The target was DNA-directed RNA polymerase II subunit 4 from Arabidopsis thaliana.

Target sequence: SGEEEENAAELKIGDEFLKAKCLMNCEVSLILEHKFEQLQQISEDPMNQVSQVFEKSLQYVKRFSRYKNPDAVRQVREILSRHQLTEFELCVLGNLCPETVEEAVAMVPSLKTKGRAHDDEAIEKMLNDLSLVKRFE

Starting minibinder sequence: MDPKEVAEGFDKLSPEKQEGYLATIKFQTAFSIEDKEIIKFLKEIASKNPKLKEAFNLGLKTGKELKKILN

This is the structural model for those sequences.
């Protein structure tokens, strides 16, 4: 198979997510957090501090990350990828995790575009799947 | 997705969900900074709402910082 090794190589996890055109905040958080940890491990010089802008950006994106566990993040992308969604629509849904079909359609009006297989039942199932990932994360 | 529909959908969201949407625009912009098609799409969305435009501009700044840390 072409799958990445599963022995928790955080760099490989970050590289895997870089293949997507649009990244969910939780994916961004994992990438930035991993890079920050790498920089801290190799820096013995006080003058090698990461920029405050980078640190504040990491804090900000972590605040808007619904999923923290790398396995949960992969599951969310897999769930959403099974639906007729553009990359951007996928990221909106994964970031905001609407609680109702009405809310989902408000944030992604194209869910109801003619020719897409997104009736209310399908949307509700998708939202329930995302909720279960969060619940068992 | 149509940029006009996106901006109209944004206005319908609760303040909390709007905050999350702005974060989404920011980081999509930052991580897509070299993808001309995605940046064009995000810029069109940003043109429809001042809050979305601010998030887009912050995303450009953040994306430039991310390039610095890739070494």
């Amino acid at each position: 198979s072409g799958e990445e090794e599963e022995n928790a190589a955080e760099l490989k996890i970050g590289d895997e997510f870089l293949k997507a055109k649009c990244l969910m905040n939780c994916e961004v958080s994992l990438i930035l957090e991993h890079k920050f940890e790498q920089l801290q491990q190799i820096s013995e010089d006080p003058m090698n501090q990461v920029s405050q802008v980078f640190e504040k950006s990491l804090q900000y994106v972590k605040r808007f990350s619904r999923y923290k566990n790398p396995d949960a993040v992969r599951q969310v992308r897999e769930i959403l990828s099974r639906h007729q969604l553009t990359e951007f629509e996928l990221c909106v849904l994964g970031n905001l995790c609407p609680e109702t079909v009405e809310e989902a359609v408000a944030m992604v009006p194209s869910l109801k575009t003619k020719g897409r297989a997104h009736d209310d039942e399908a949307i509700e199932k998708m939202l329930n799947d995302l909720s279960l990932v969060k619940r068992f994360e | 997705m149509d940029p006009k529909e996106v901006a109209e959908g944004f206005d319908k969201l609760s303040p909390e969900k709007q905050e999350g949407y702005l974060a989404t625009i920011k980081f999509q912009t930052a991580f897509s900074i070299e993808d001309k098609e995605i940046i064009k799409f995000l810029k069109e969305i940003a043109s429809k709402n001042p809050k979305l435009k601010e998030a887009f501009n912050l995303g450009l700044k953040t994306g430039k910082e991310l390039k610095k840390i890739l070494n």

All structures and binding outcomes here are predictions, with no measurements behind them.

The first mutant carried Met1Asn and Glu5Val. In the starting binder, the initial incumbent, Met1 lay against target Phe88, Glu89 and Val108, and Glu5 against target Pro109. Predicted binding after these substitutions was reduced, and both were dropped. Asn1 hydrogen-bonded to target Thr86 and Ser110, while Val5 kept the proline contact. The polar bonds may not have repaid the lost methionine packing, though neither substitution was tested alone.

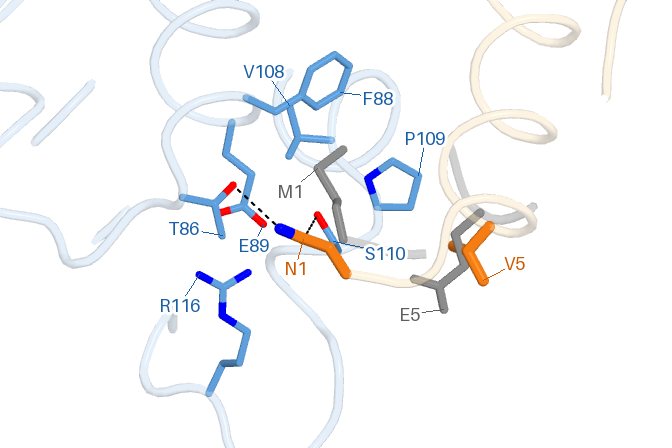
Met1Asn and Glu5Val, with old side chains gray, new ones orange, and target residues including Phe88, Pro109 and Ser110 blue. These views use one predicted model apiece and draw its polar contacts as dashes; the description keeps to bonds found in a majority of the models.

Val6Phe, in helix 1, and Leu22Glu, in helix 2, replaced binder residues with no lasting target contact. Against the incumbent, the predicted advantage went to the mutant, and both substitutions were kept. Phe6 reached target Phe88, Val108, Pro109 and Ser110, whereas Glu22 found no partner. The ring probably supplied the gain by covering a largely nonpolar patch beyond valine's reach.

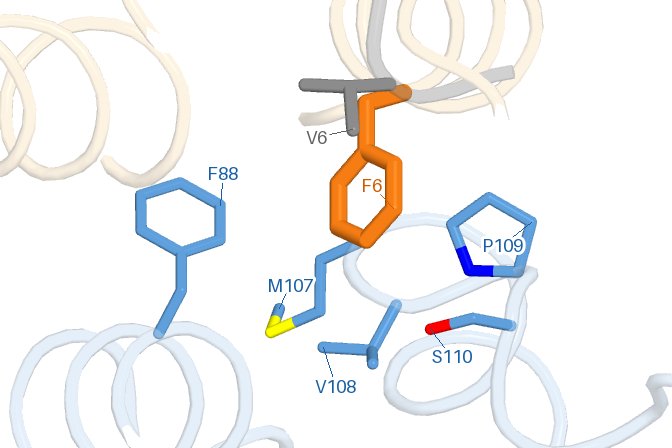
Val6Phe beside target Phe88, Val108, Pro109 and Ser110.

Tyr21Val came with Asn71Arg. Binder Tyr21, in helix 2, rested on target Val92 and Leu96, while the terminal Asn71 was free of the target. With this pair, the modelled interaction was severely undermined, and the incumbent stayed. Val21 only grazed target Leu96, and Arg71 engaged nothing. Removing a large ring from a hydrophobic surface was the likelier cause.

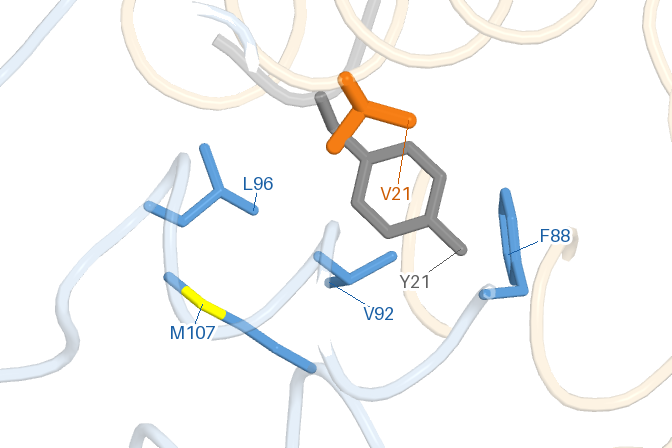
Tyr21Val with target Phe88, Val92, Leu96 and Met107.

The next mutant combined Phe6Ile with Ala23Met. Binder Phe6 covered the patch around target Phe88 and Pro109, and Ala23, in helix 2, sat against target Tyr60 and Phe64. The binder bearing both was predicted to stick less well than the incumbent and was set aside. Ile6 merely brushed target Phe88, and Met23 kept only target Phe64. Lost aromatic packing, crowding at position 23, or both could have been responsible.

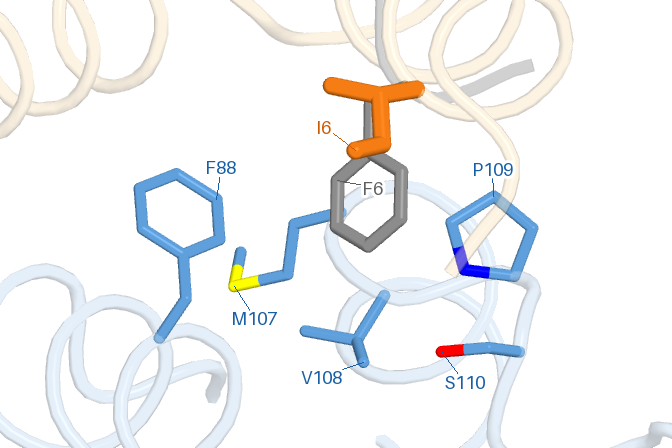
Phe6Ile near target Phe88, Val108 and Pro109.

Phe27Val and Ile45Ala shortened two binder side chains. Phe27, in helix 2, contacted target Val28, Ser57, Tyr60 and Val61, and Ile45, in helix 3, met target Phe88. Carrying both, the binder was expected to bind like the incumbent, which was retained. Val27 held most of the same partners, trading target Ser57 for Asn25, while Ala45 lost contact. Binder Thr24 and Gln28 now touched target Phe88, perhaps compensating.

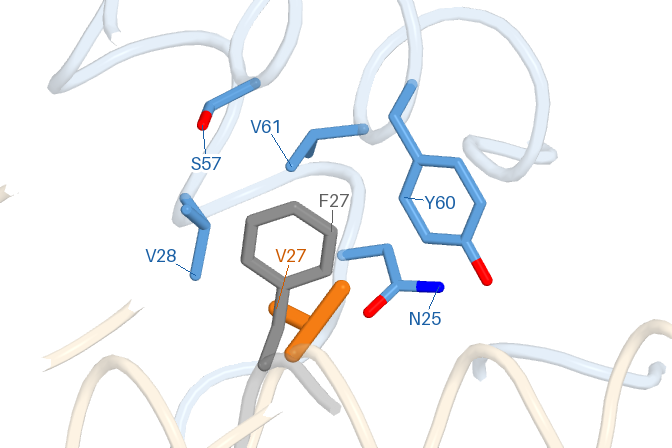
Phe27Val among target Asn25, Val28, Ser57, Tyr60 and Val61.

Gly20Gln added a side chain where helix 2 had only skimmed target Phe64 and Leu96. Computed binding after the substitution was essentially unchanged, so glycine stayed. Gln20 lay against both residues and hydrogen-bonded to target Arg66. Losses elsewhere, including the salt bridge from binder Lys17 to target Glu103, may have cancelled the benefit.

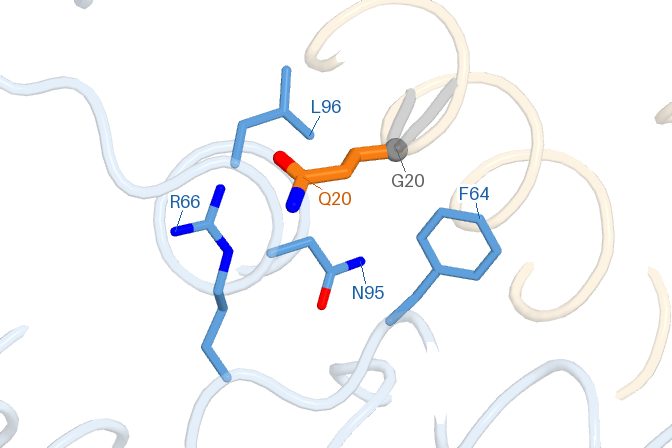
Gly20Gln with target Phe64, Arg66 and Leu96.

Met1Asn was then paired with Phe31Trp. Binder Met1 now touched target Thr86, Glu89 and Ser110, and Phe31, at the end of helix 2, touched target Leu23 and Val28. The predicted comparison with the incumbent was a tie, and neither was adopted. Asn1 hydrogen-bonded to target Glu89 and Ser110, while Trp31 added target Leu18 and Ile31 to the old contacts. There appeared to be room for a larger ring, without an evident reward.

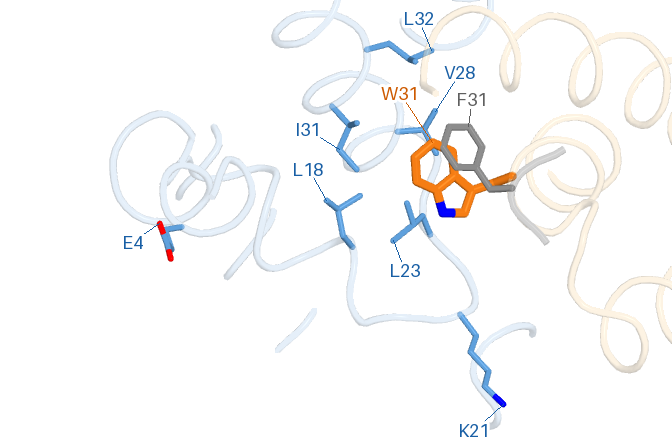
Phe31Trp beside target Leu18, Leu23, Val28 and Ile31.

Leu13Ile and Asn71Tyr were tried together. Binder Leu13, in the loop before helix 2, leaned on target Ala106 and Met107, and Asn71 had no partner. The modelled interaction was probably undermined by the pair, which was discarded. Ile13 kept only target Met107, and Tyr71 made no stable contact. Branching close to the backbone may have fitted this loop position less well.

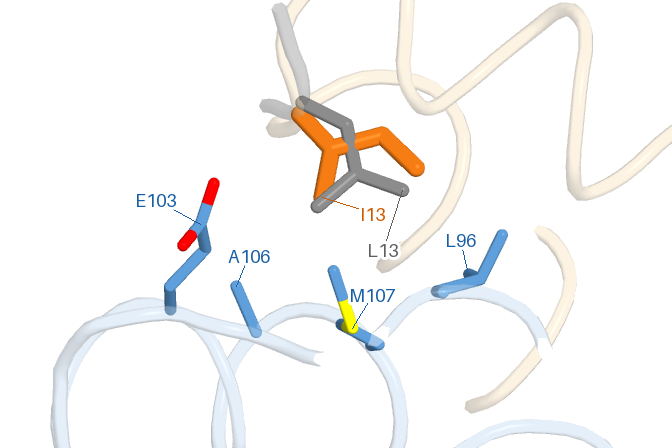
Leu13Ile near target Ala106 and Met107.

Glu34Arg altered a binder loop residue that did not engage the target, and the accompanying Phe41Tyr altered a helix 3 ring lying on target Phe88. This mutant was predicted to stick far worse than the incumbent and was dropped. Tyr41 still met target Phe88 and Arg34 remained unengaged, so their contacts did not explain the result. Burying a hydroxyl or reversing the loop's charge might have been costly.

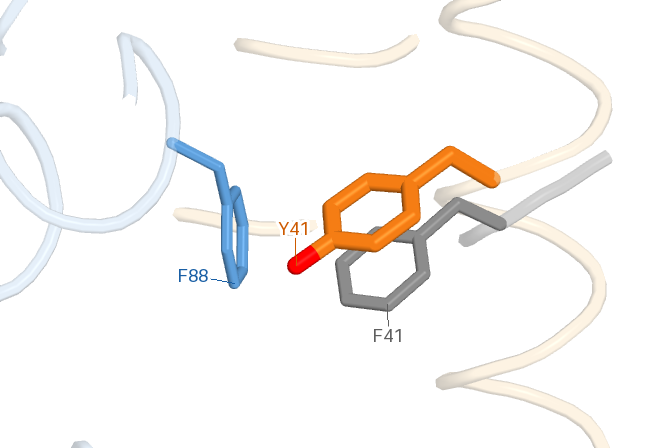
Phe41Tyr against target Phe88.

Asn71Tyr was next made alone, at the binder's unengaged C terminus. Carrying it, the binder was expected to bind like the incumbent, so asparagine remained. Tyr71 again found no lasting partner. This suggested that Leu13Ile had caused the probable loss when the two were combined.

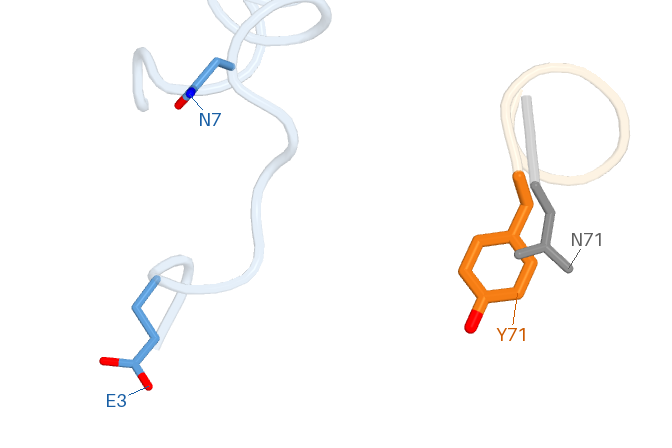
Asn71Tyr with target Glu3 and Asn7.

Leu13Met and Tyr21Phe changed the binder leucine on target Ala106 and Met107 and the tyrosine on target Val92 and Leu96. Predicted binding afterwards was about the same, and the incumbent stood. Met13 touched target Leu96 and Met107, while Phe21 kept the tyrosine's partners and added target Phe88. Set beside the valine mutant, this implied that position 21 needed its ring more than its hydroxyl.

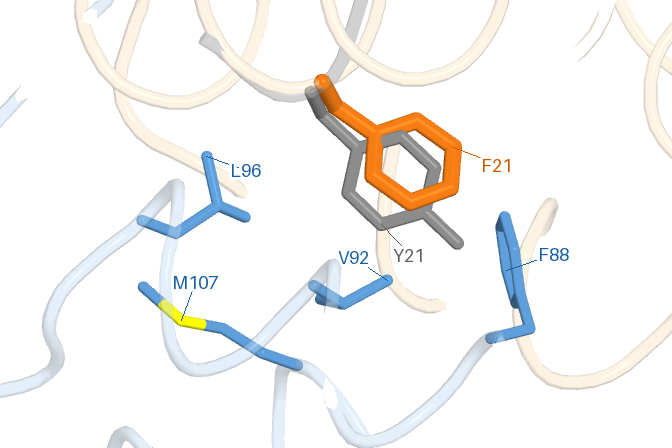
Tyr21Phe among target Phe88, Val92 and Leu96.

Tyr21Phe was also combined with Lys26Phe, further along helix 2. Binder Tyr21 lay on target Val92 and Leu96, and Lys26 on target Tyr60. In predicted binding, the mutant had the advantage and became the incumbent. Phe21 again added target Phe88, and Phe26 rested on target Tyr60. Since Tyr21Phe had brought no gain in its previous pairing, a nonpolar partner for the target's tyrosine was a plausible explanation, although Lys26Phe was not isolated.

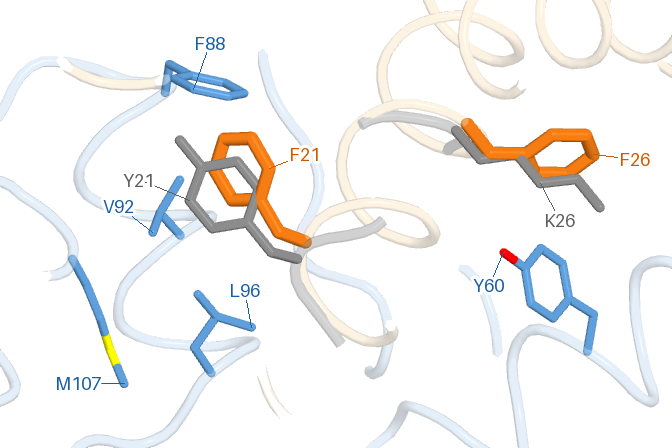
Tyr21Phe and Lys26Phe with target Tyr60, Phe88, Val92 and Leu96.

Ala7Val, in helix 1, and Lys67Ile, in helix 4, replaced binder residues without persistent target contacts. The computed interaction was undisturbed, and neither was carried forward. The new side chains also stayed off the target, so their added hydrophobicity presumably had nothing to act on.

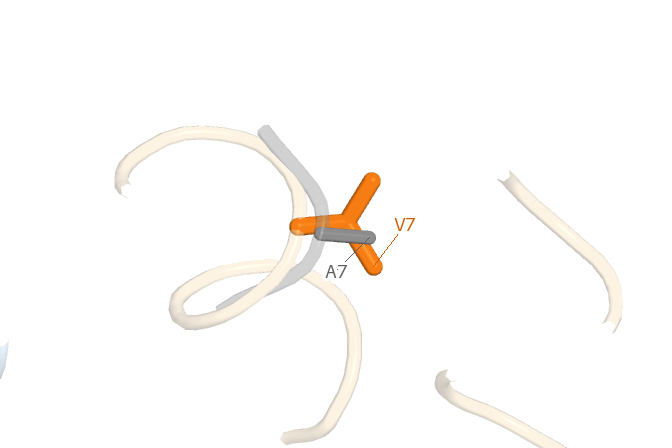
Ala7Val, with no target residue near enough to draw.

Phe6Val and Glu22Leu restored two starting residues. In the incumbent, Phe6 sat on target Phe88 and Val108, and Glu22 grazed target Tyr60. The binder bearing both was predicted to stick less well and was not kept. Val6 made only glancing contact with target Phe88 and Pro109, while Leu22 was as peripheral as the glutamate. This again pointed to the ring at position 6, though it had never been varied alone.

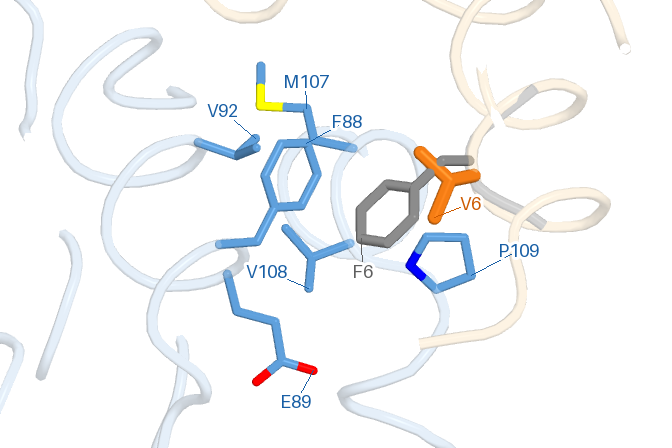
Phe6Val beside target Phe88, Val108 and Pro109.

Ile69Leu reshaped a helix 4 side chain that touched target Phe54. Carrying it, the binder was expected to bind much like the incumbent, and isoleucine was retained. Leu69 kept that contact and also met target Lys35. The site seemed to accept either branched hydrocarbon.

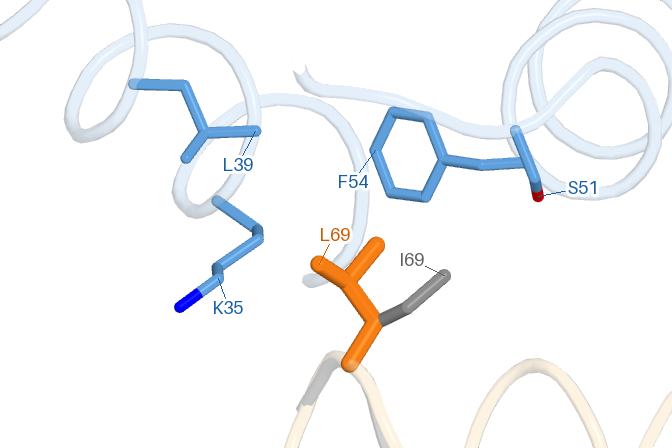
Ile69Leu near target Lys35 and Phe54.

Gln28Val replaced a helix 2 glutamine that hydrogen-bonded to the backbone of target Lys21 and Leu23 and touched target Cys22. Predicted binding after the substitution was slightly improved, and it was kept. Binder Val28 nestled against target Cys22 and Cys91, while binder Ser32 took up a hydrogen bond to the target Lys21 backbone. A compact nonpolar group may have suited the cysteines better than an amide, which must shed water to be buried.

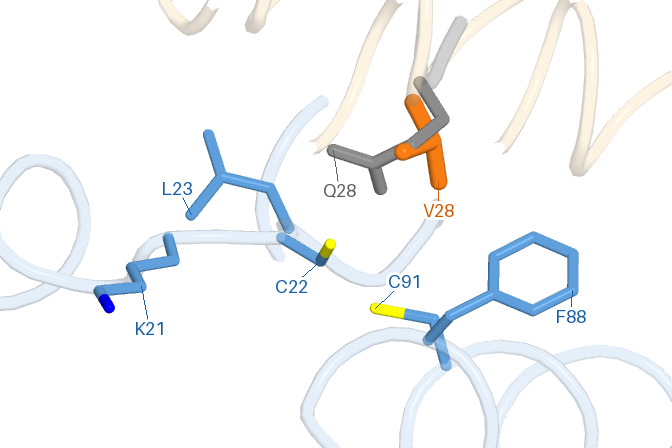
Gln28Val among target Lys21, Cys22, Leu23 and Cys91.

Asp35Asn neutralized a binder loop residue with no regular target contact. Against the incumbent, a slight predicted advantage went to the mutant, which replaced it. Asn35 made no such contact either, although binder Phe6 regained target Ser110 and binder Lys17 its salt bridge to target Glu103. No local contact explained the gain; removing a negative charge might have eased repulsion from an overall acidic target.

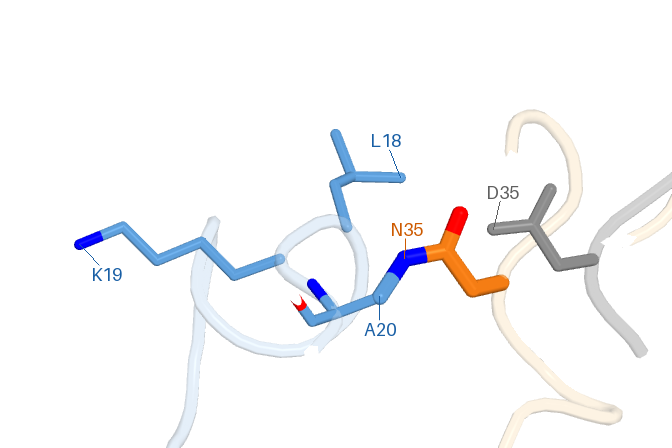
Asp35Asn with target Leu18, Lys19 and Ala20.

Phe26Leu exchanged the binder ring on target Tyr60 for an aliphatic side chain. The modelled interaction was undisturbed by the change, and phenylalanine stayed. Leu26 lay on the same tyrosine, suggesting that nonpolar bulk mattered more here than aromaticity.

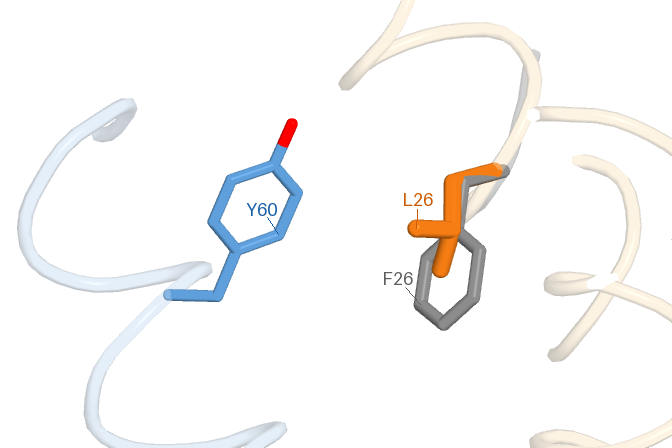
Phe26Leu against target Tyr60.

The best design overall carried Val6Phe, Tyr21Phe, Leu22Glu, Lys26Phe, Gln28Val and Asp35Asn. It was predicted to bind far better than the start, with a confidently modelled interface.

Final sequence: MDPKEFAEGFDKLSPEKQEGFEATIFFVTAFSIENKEIIKFLKEIASKNPKLKEAFNLGLKTGKELKKILN

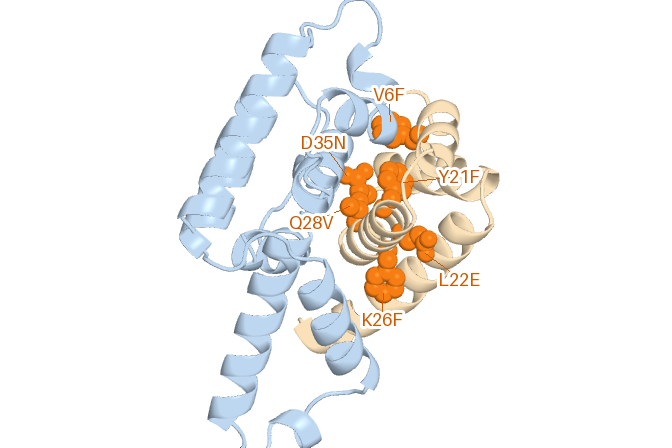
The final complex, with the target pale blue, the binder pale orange and side chains differing from the start as orange spheres.

The predictions favored a broad hydrophobic face built around binder helix 2. Target Phe88 was its hub, surrounded by binder Phe6, Phe21, Ile25, Phe41, Leu42 and Ile45. Aromatic rings appeared most valuable at binder position 6, reaching target Val108 and Pro109, and at position 21, covering target Val92 and Leu96. Around target Tyr60, the models accepted phenylalanine or leucine at binder position 26 and phenylalanine or valine at 27. They slightly preferred valine at 28, against the target's cysteines, and neutral asparagine at 35. Leucine or methionine at binder position 13 covered target Met107, while binder Phe31 and helix 4 extended the packing to target Leu23 and Phe54. Polar links joined binder Lys17, Thr24 and Ser32 to target Glu103, Asn95 and the Lys21 backbone, respectively.

The predictions argued against smaller branched residues at binder positions 6 and 21, probably against isoleucine at 13, and strongly against Glu34Arg with Phe41Tyr. Methionine at 23 and the Met1Asn and Glu5Val pair were also suspect, though all these warnings came from double mutants. Extra hydrogen bonds and hydrophobic residues away from the interface brought no evident benefit; the models mainly favored nonpolar side chains sized to the target surface they faced.